# Shaping a minibinder against a bacterial nucleoside diphosphate kinase

The target, a bacterial nucleoside diphosphate kinase: MIKPTAFKAGSAEGILTMVKQNGFEIIKQKETHIPLETAKKHYEEHSEKPFFPGLIEFITSGKVMLVHLRKDNAILDLRNLMGNTNPEKAEEGTIRKIFGSSMTANAVHGSDSISSAKRELEIFSCLF

The starting minibinder, 63 residues long: QEEEVLMKPQEFSERAMRRFFEMLEEYAEREGVSVREVLREIFPGSFDVFFEMYERFLRERAA

Predicted structure:
């Protein structure tokens, strides 16, 4: 069994380096477990769905690296840096292109809108 | 300037992941939709990531 920690440590450092090199300001970073109540709040719209207990167990099952970022057009620029929508269209220099064969490197979350980013920042801010 | 949170999973429970995807499969079948559609609803900003994880789950189960 391959240890997840070894994959995650290498991928996280590489991703942070790419983020810095692409003009993002890193305000804070923290390795943490997402608390149960924080996860439930984030996904509360699905709380009545039968998969909700499984969703929460999965999302809280391990450590995450949280990074508070700032940049002009941060949401779009991070999405572009991640290389996110179609693997066949992943461009050179994106996280997906560089780390594409690693499951942990591909598991990078960024916000999809300004309102989502504000909500997520509010929910996760206490973990820094 | 805009601010946001990047989240990078450092590890996860393989058992928890399999259980979650199995529950998604049961839900999707009952509702007459695809797991792809359900994942997009749960993770709109991270759909590609979680769908890739689901595809790997399917490949590992088939092997």
């Amino acid at each position: 069994m391959i240890k997840p920690t070894a994959f995650k440590a290498g991928s996280a450092e590489g991703i942070l380096t790419m983020v810095k090199q692409n003009g993002f300001e890193i305000i804070k970073q923290k390795e943490t477990h997402i608390p149960l109540e924080t996860a439930k709040k984030h996904y509360e719209e699905h709380s009545e769905k039968p998969f909700f207990p499984g969703l929460i167990e999965f999302i809280t099952s391990g450590k995450v690296m949280l990074v508070h970022l700032r940049k002009d057009n941060a949401i779009l620029d991070l999405r572009n840096l991640m290389g996110n929508t179609n693997p066949e269209k992943a461009e050179e220099g994106t996280i997906r292109k560089i780390f594409g064969s690693s499951m942990t490197a591909n598991a990078v979350h960024g916000s999809d809108s300004i309102s989502s980013a504000k909500r997520e920042l509010e929910i996760f801010s206490c973990l820094f | 300037q805009e601010e946001e949170v990047l989240m990078k999973p450092q590890e996860f429970s393989e058992r928890a992941m399999r259980r979650f995807f199995e529950m998604l499969e049961e839900y999707a079948e009952r509702e007459g939709v695809s797991v792809r559609e359900v994942l997009r609803e749960i993770f709109p900003g991270s759909f590609d990531v979680f769908f890739e994880m689901y595809e790997r789950f399917l490949r590992e189960r088939a092997a």

The site has two main parts. The binder's strand, residues 2 to 9, pairs with a target strand through backbone hydrogen bonds to M65, V67, L69 and K71. The binder's three helices and their loops gather around a largely hydrophobic target patch that includes Y43, F51, L55 and F58.

All structures and binding changes here are computed predictions, unconfirmed by measurement. Every edit is made to the binder, in the running best, which is initially the starting design.

## The helical face and the ends of the strand

Trial 1. In the third helix, binder D48 rests against target T85, and binder F50 against target F58. Is the D48→S, F50→V variant predicted to bind less well than the running best?

Result: No, comparable binding is expected, and the edits are not kept. S48 hydrogen-bonds to target T85, while V50 has no steady contact. Other binder residues covering F58 may make the lost ring dispensable.

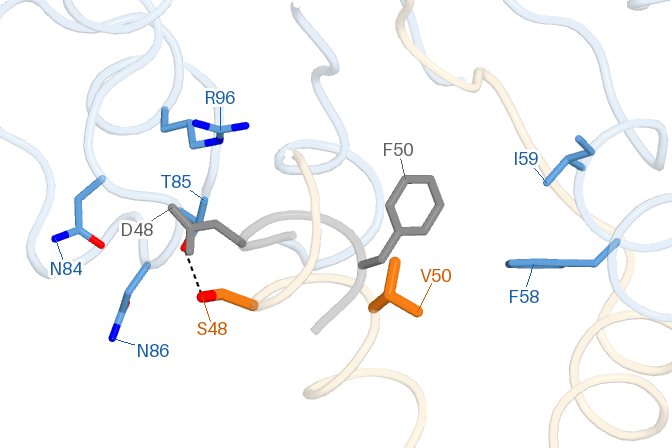
D48→S and F50→V near target T85 and F58, with old side chains gray, new ones orange and target residues blue. The close-ups each come from a single predicted structure, whose polar contacts are dashed; the text goes by what most predictions agree on, which may be fewer bonds.

Trial 2. Binder L24 lies against target F51, and binder R56 grazes target M103. Compare the L24→V, R56→A variant with the running best: which is predicted to bind more tightly?

Result: Neither; they look equivalent, so the running best stands. V24 still reaches F51, and A56 gives up only a marginal contact. A smaller hydrophobic residue seems sufficient at 24.

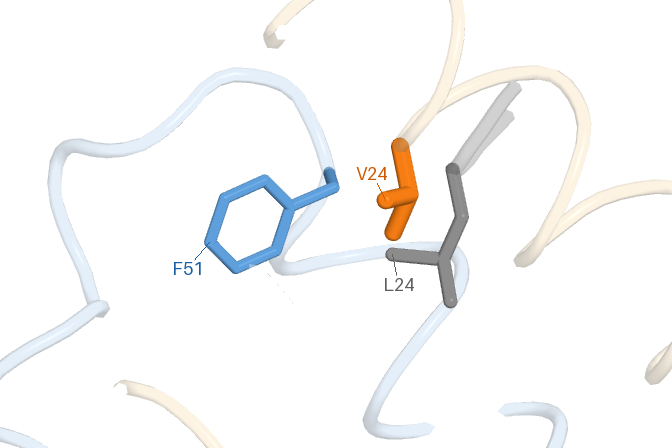
L24→V beside target F51.

Trial 3. Binder E2 pairs with the backbone of target K71 and hydrogen-bonds to A74 and I75, while binder S13 makes a backbone hydrogen bond to target S61. If E2→Y and S13→W were adopted, would they be worth keeping?

Result: No, predicted binding declines sharply. The binder shifts, with Y2 against target H68 and R70 and W13 against target F58 and M103. The original hydrogen bonds at both positions vanish, perhaps because one or both rings are too bulky for the earlier arrangement.

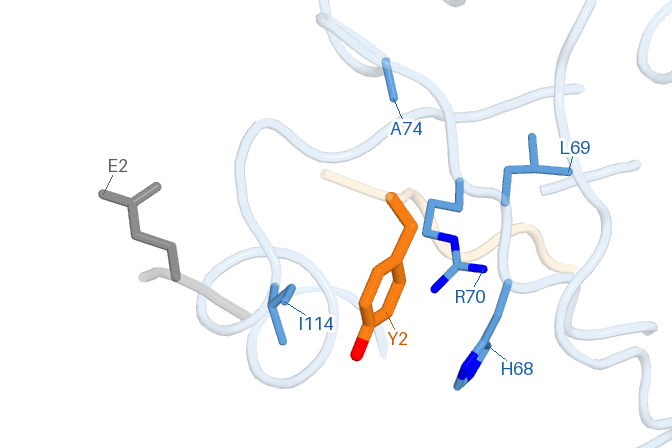
E2→Y near target H68 and R70, with the old binder laid onto the new pose.

Trial 4. Binder E11 pairs with the backbone of target K63, and binder F20 covers target F51, G54, L55 and F58. E11→N with F20→W: keep or toss, binding-wise?

Result: Either; predicted binding is about the same, and the running best stays. N11 only brushes the target loop, while W20 retains G54, L55 and F58. Another aromatic ring apparently suits this hydrophobic surface.

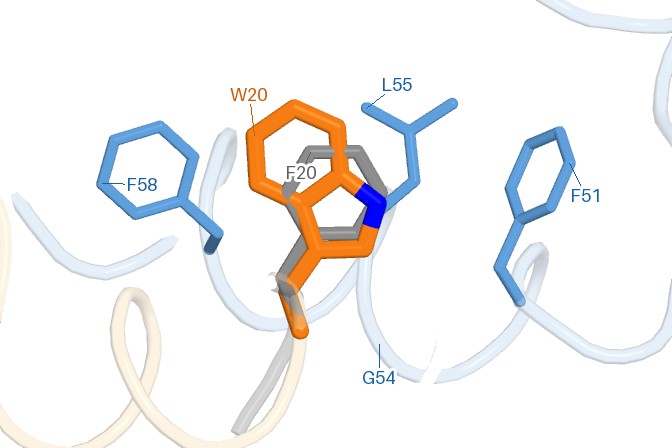
F20→W with target F51, G54, L55 and F58.

Trial 5. Binder F20 sits on that same patch, sharing target F51 with binder L24. So if I introduce F20→K and L24→K, does predicted binding go down?

Result: Yes, it drops steeply, and the edits are discarded. The variant cannot be placed reliably on the target. Burying charges against nonpolar side chains is the likely cost, though neither lysine is tested alone.

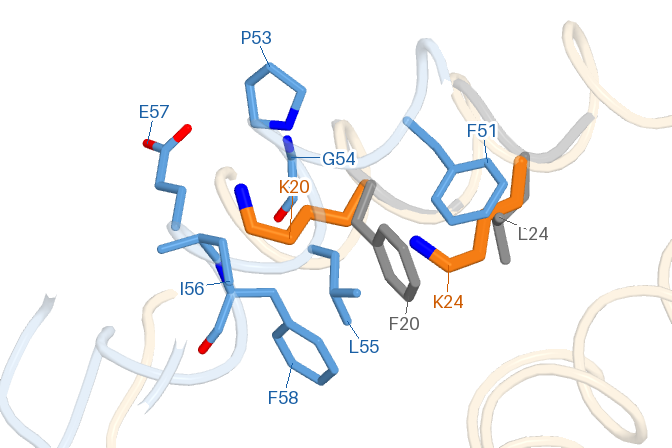
F20→K and L24→K near target F51, L55 and F58, with the variant laid onto the earlier pose.

Trial 6. Binder F12 contacts target F58 and M103, and binder D48 touches target T85. Gain, loss or no change from F12→K with D48→E?

Result: A predicted loss, so neither is kept. E48 still touches T85, but K12 only skims target S61, and the shifted binder loses its pairing with target K71. Removing hydrophobic cover from F58 is a plausible cause.

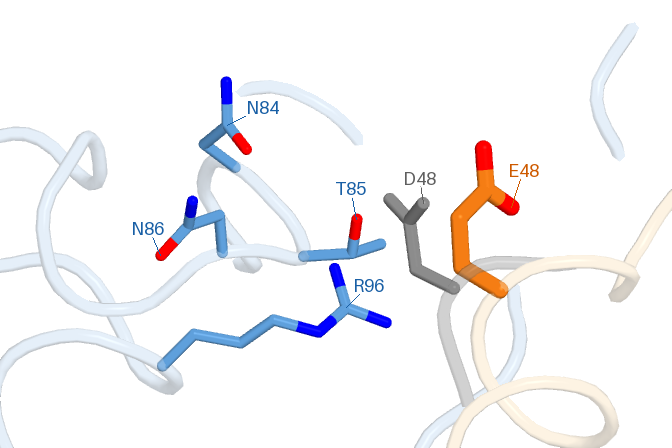
D48→E near target T85 and R96.

## The body of the strand and the helix contacts

Trial 7. Binder E4 pairs with target L69 and touches I75 and L78; binder K8 pairs with target M65 and touches I15, A105 and V108. Is E4→Q with K8→R predicted to give weaker binding?

Result: No, similar binding is expected, and the running best is unchanged. Both backbone pairings survive, and R8 meets target A12. Binder D48 gains a salt bridge to target R96 while binder M7 loses its bond to target H109, so the changes may cancel.

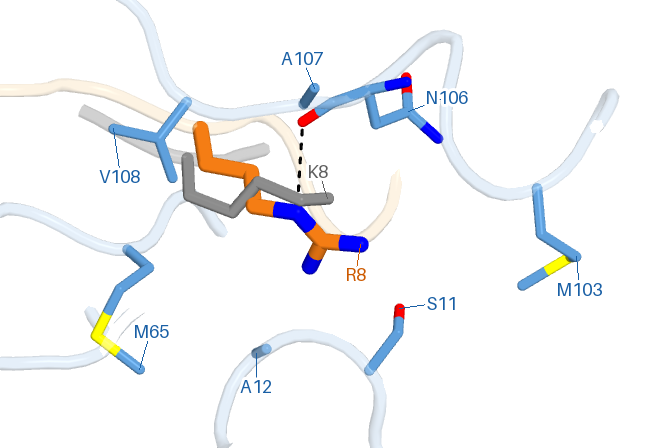
K8→R near target A12, M65 and V108.

Trial 8. Binder R19 forms a salt bridge with target E57, and binder E52 just reaches target N106. Between the R19→K, E52→D variant and the running best, which is expected to bind more tightly?

Result: Neither, and the edits are set aside. K19 keeps the salt bridge, and D52 hydrogen-bonds to N106. Both edits preserve charge, which probably explains the tolerance.

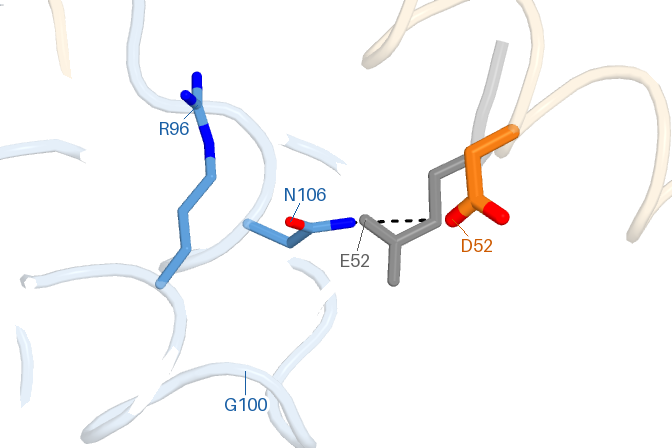
E52→D near target R96, G100 and N106.

Trial 9. Binder L6 pairs with target V67 and nestles among V67, L69, L78 and V108; binder K8 lies against target I15, A105 and V108. If L6→R and K8→R were adopted, would they be worth keeping?

Result: Yes, predicted binding improves, and this variant becomes the running best. The pose shifts with both backbone pairings intact. R6 touches target L69, R8 touches target A9 and I15, and binder V5 gains target F128. Several contacts are also lost, so the contacts do not clearly explain the gain, and neither arginine can be credited alone.

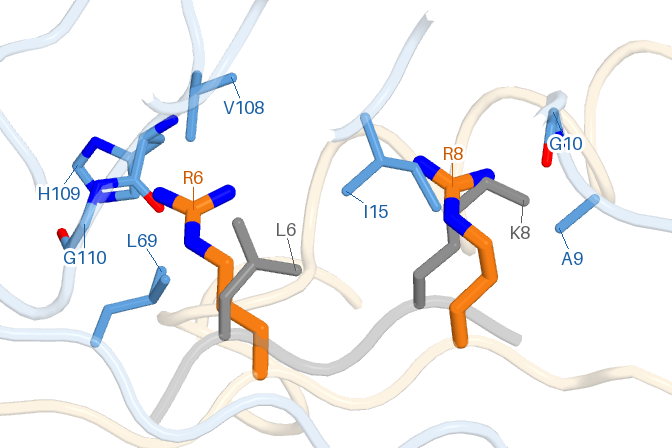
L6→R and K8→R near target A9, I15 and L69.

Trial 10. Binder F20 still covers target F51, G54, L55 and F58, whereas the binder's own F51 has no lasting target contact. F20→R with F51→Y: keep or toss?

Result: Toss; predicted binding is far worse, and no dependable pose emerges. Together with the lysine and tryptophan variants, this suggests that position 20 needs a large hydrophobic group, although each came with a second edit.

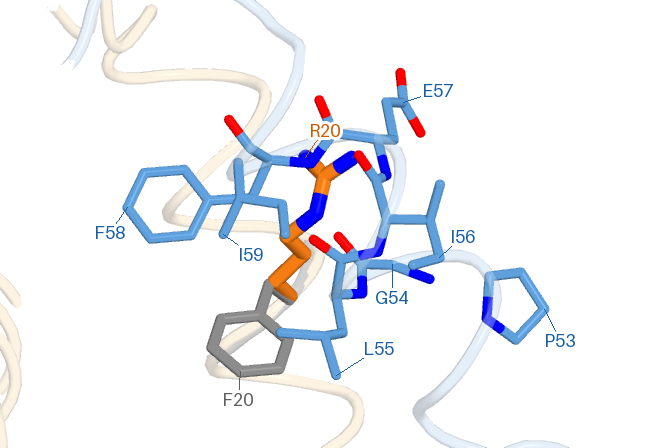
F20→R near target G54, L55 and F58, with the variant laid onto the earlier pose.

Trial 11. Binder A16 sits against target E57 and F58, and binder F43 against target Y43 and L55. If I introduce A16→L and F43→Y, does modelled binding go down?

Result: Yes, by a lot, and both are dropped. The new tyrosine keeps the same partners, but L16 loses F58, and the binder moves, separating its V5 from target F128. Leucine may crowd a tight spot, or the added hydroxyl may be awkward to bury.

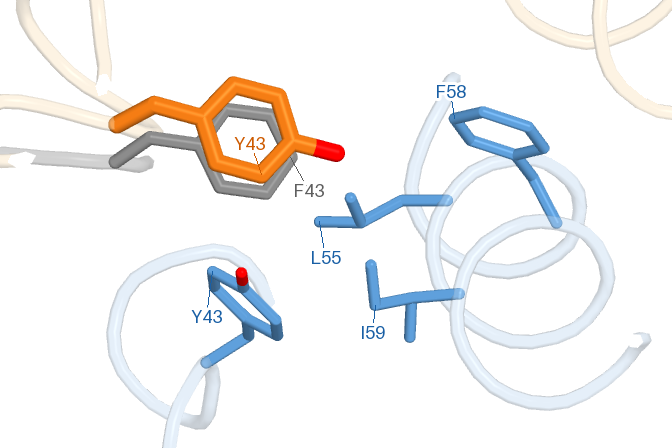
Binder F43→Y among target Y43, L55, F58 and I59.

## The strand tip and the aromatic patch

Trial 12. Binder Q1 lightly brushes target residues 70 to 73, while binder E3 hydrogen-bonds to target H68 and leans on R70. Gain, loss or no change from Q1→L with E3→T?

Result: A large predicted loss, so the running best stays. In the altered pose, L1 has no steady partner, and T3 touches R70 without bonding to H68. That missing bond may contribute.

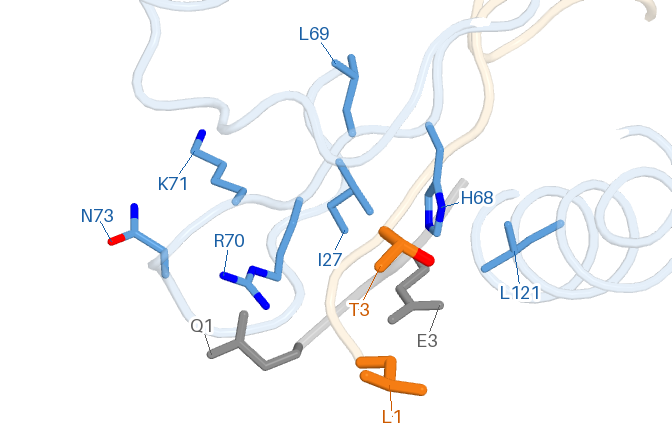
Q1→L and E3→T near target H68, R70 and K71.

Trial 13. Binder V38 touches target F51, and binder M53 touches target F58. Would the V38→I, M53→A variant be expected to bind less well than the running best?

Result: Yes, much weaker binding is predicted, and the variant is not kept. I38 still meets F51, but A53 falls short of the target and the pose changes. Lost packing at 53 or extra bulk at 38 may outweigh the contacts that binder E2 gains.

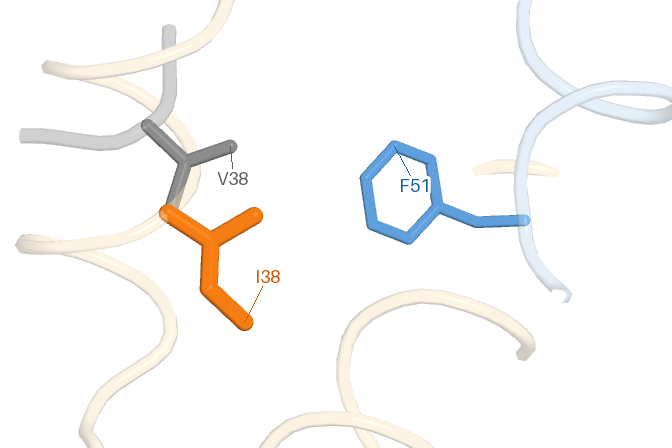
V38→I beside target F51.

Trial 14. Binder E2 pairs with target K71, and binder E3 contacts target H68 and R70. Compare the E2→Q, E3→S variant with the running best: which has the tighter predicted binding?

Result: Neither, so nothing is carried forward. Q2 keeps the backbone pairing and adds target I114, while S3 retains the hydrogen bond to H68. Set beside trials 3 and 12, this suggests that these bonds matter more than the negative charges.

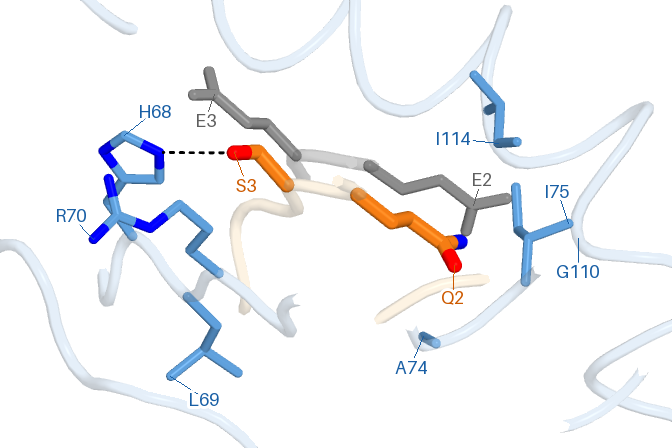
E2→Q and E3→S near target H68, R70 and I114.

## The loops and the neighbouring hydrophobic contacts

Trial 15. Binder R6 pairs with target V67 and touches L69, while binder G45, in a loop, makes no steady contact. Would R6→L and G45→A be worth keeping if adopted?

Result: Yes, computed binding improves, making this the running best. As the binder resettles, L6 fits among target I15, V67, L78 and M82, and A45 also reaches L78. Added nonpolar packing is the likely benefit, though the share of each edit is unknown.

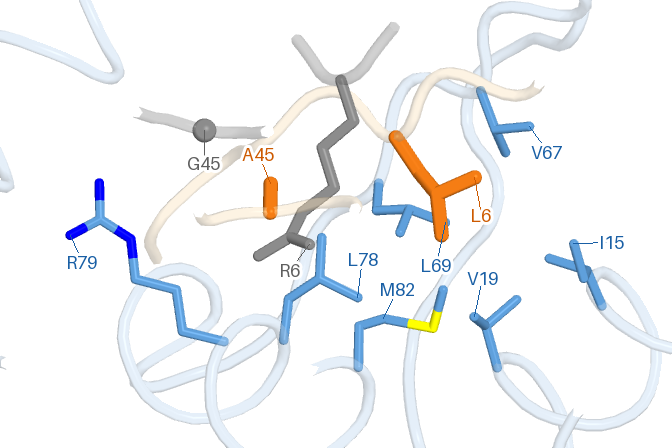
R6→L and G45→A with target I15, V67, L78 and M82.

Trial 16. Binder Q10 hydrogen-bonds to target E31 and pairs with K63; binder V49 only grazes target A9, I15 and M82. Q10→H with V49→M: keep or toss, binding-wise?

Result: Toss; predicted binding worsens. H10 bonds instead to the backbone of target I59, N106 and A107, and M49 meets target A107 and H109. These contacts apparently fail to replace the glutamine's hold on E31 and K63.

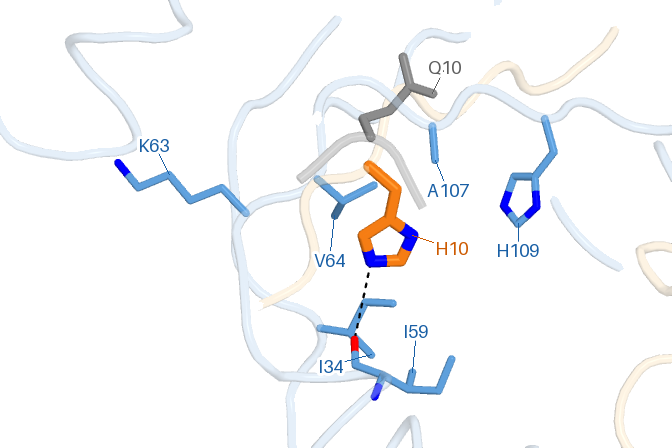
Q10→H near target I59, K63 and A107, with the old binder laid onto the new pose.

Trial 17. Binder L6 lies among target I15, V67, L78 and M82, and binder F12 rests on target F58. So if I introduce L6→D and F12→I, is binding expected to go down?

Result: Yes, it drops heavily, and the edits are rejected. I12 keeps F58, but in the shifted pose D6 loses the V67 pairing and scarcely reaches target L66. Aspartate probably lacks the nonpolar reach that leucine and arginine's long stem both offer, and it generally suits strands poorly.

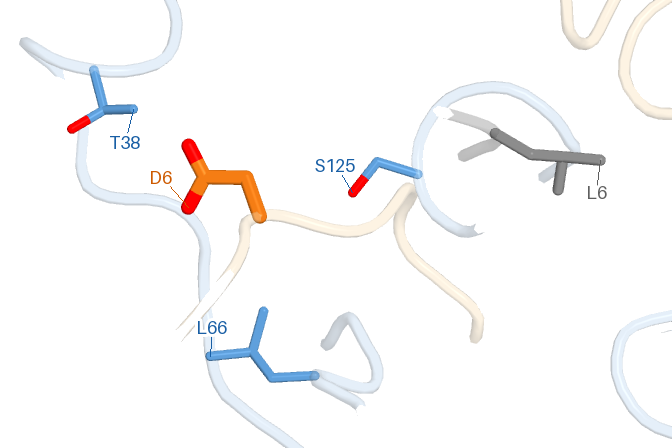
L6→D near target T38, L66 and S125, with the old binder laid onto the new pose.

Trial 18. Binder M23 contacts target F51, and binder M53 contacts target F58. Gain, loss or no change from M23→I with M53→Y?

Result: A large predicted loss, and neither is kept. I23 stays on F51, while Y53 trades F58 for target M103 as the binder moves. With the alanine variant, this hints that methionine's length and flexibility suit position 53, though neither trial isolates it.

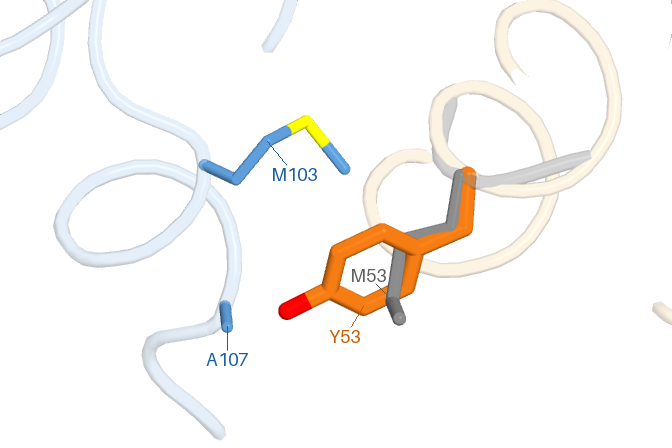
M53→Y near target M103 and A107, with the old binder laid onto the new pose.

## The whole interface

The overall best is the design from trial 15: QEEEVLMRPQEFSERAMRRFFEMLEEYAEREGVSVREVLREIFPASFDVFFEMYERFLRERAA

It differs from the start only by K8→R and G45→A, since position 6 returns to leucine. It is predicted to bind far better than the start, with a confidently modelled interface. Binder R8 hydrogen-bonds to the backbone of target G10 and lies against S11, I15 and M65.

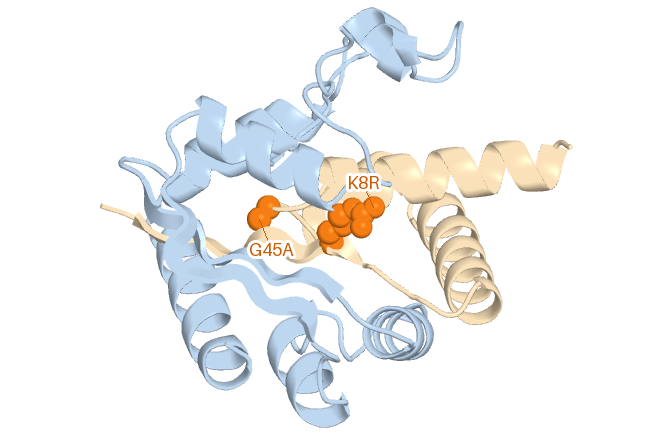
The final complex, with the target pale blue, the binder pale orange and the K8→R and G45→A side chains as orange spheres.

Along the binder's strand, the predictions favor backbone pairing with target M65, V67, L69 and K71, and the combination of leucine at 6, arginine at 8 and alanine in the loop at 45. They also favor a polar side chain at 3 that bonds to target H68, and glutamine at 10 for target E31.

On the helical face, they favor an aromatic residue at binder position 20, methionine at 53 and hydrophobic residues at 12 and 24, together covering target F51, L55 and F58. Arginine or lysine at 19 can pair with target E57.

Because the edits come in pairs, the warnings are inferences. The predictions argue against positive charge at binder positions 12, 20 and 24, aspartate at 6, large rings at 2 and 13, and enlarging A16 and F43 together.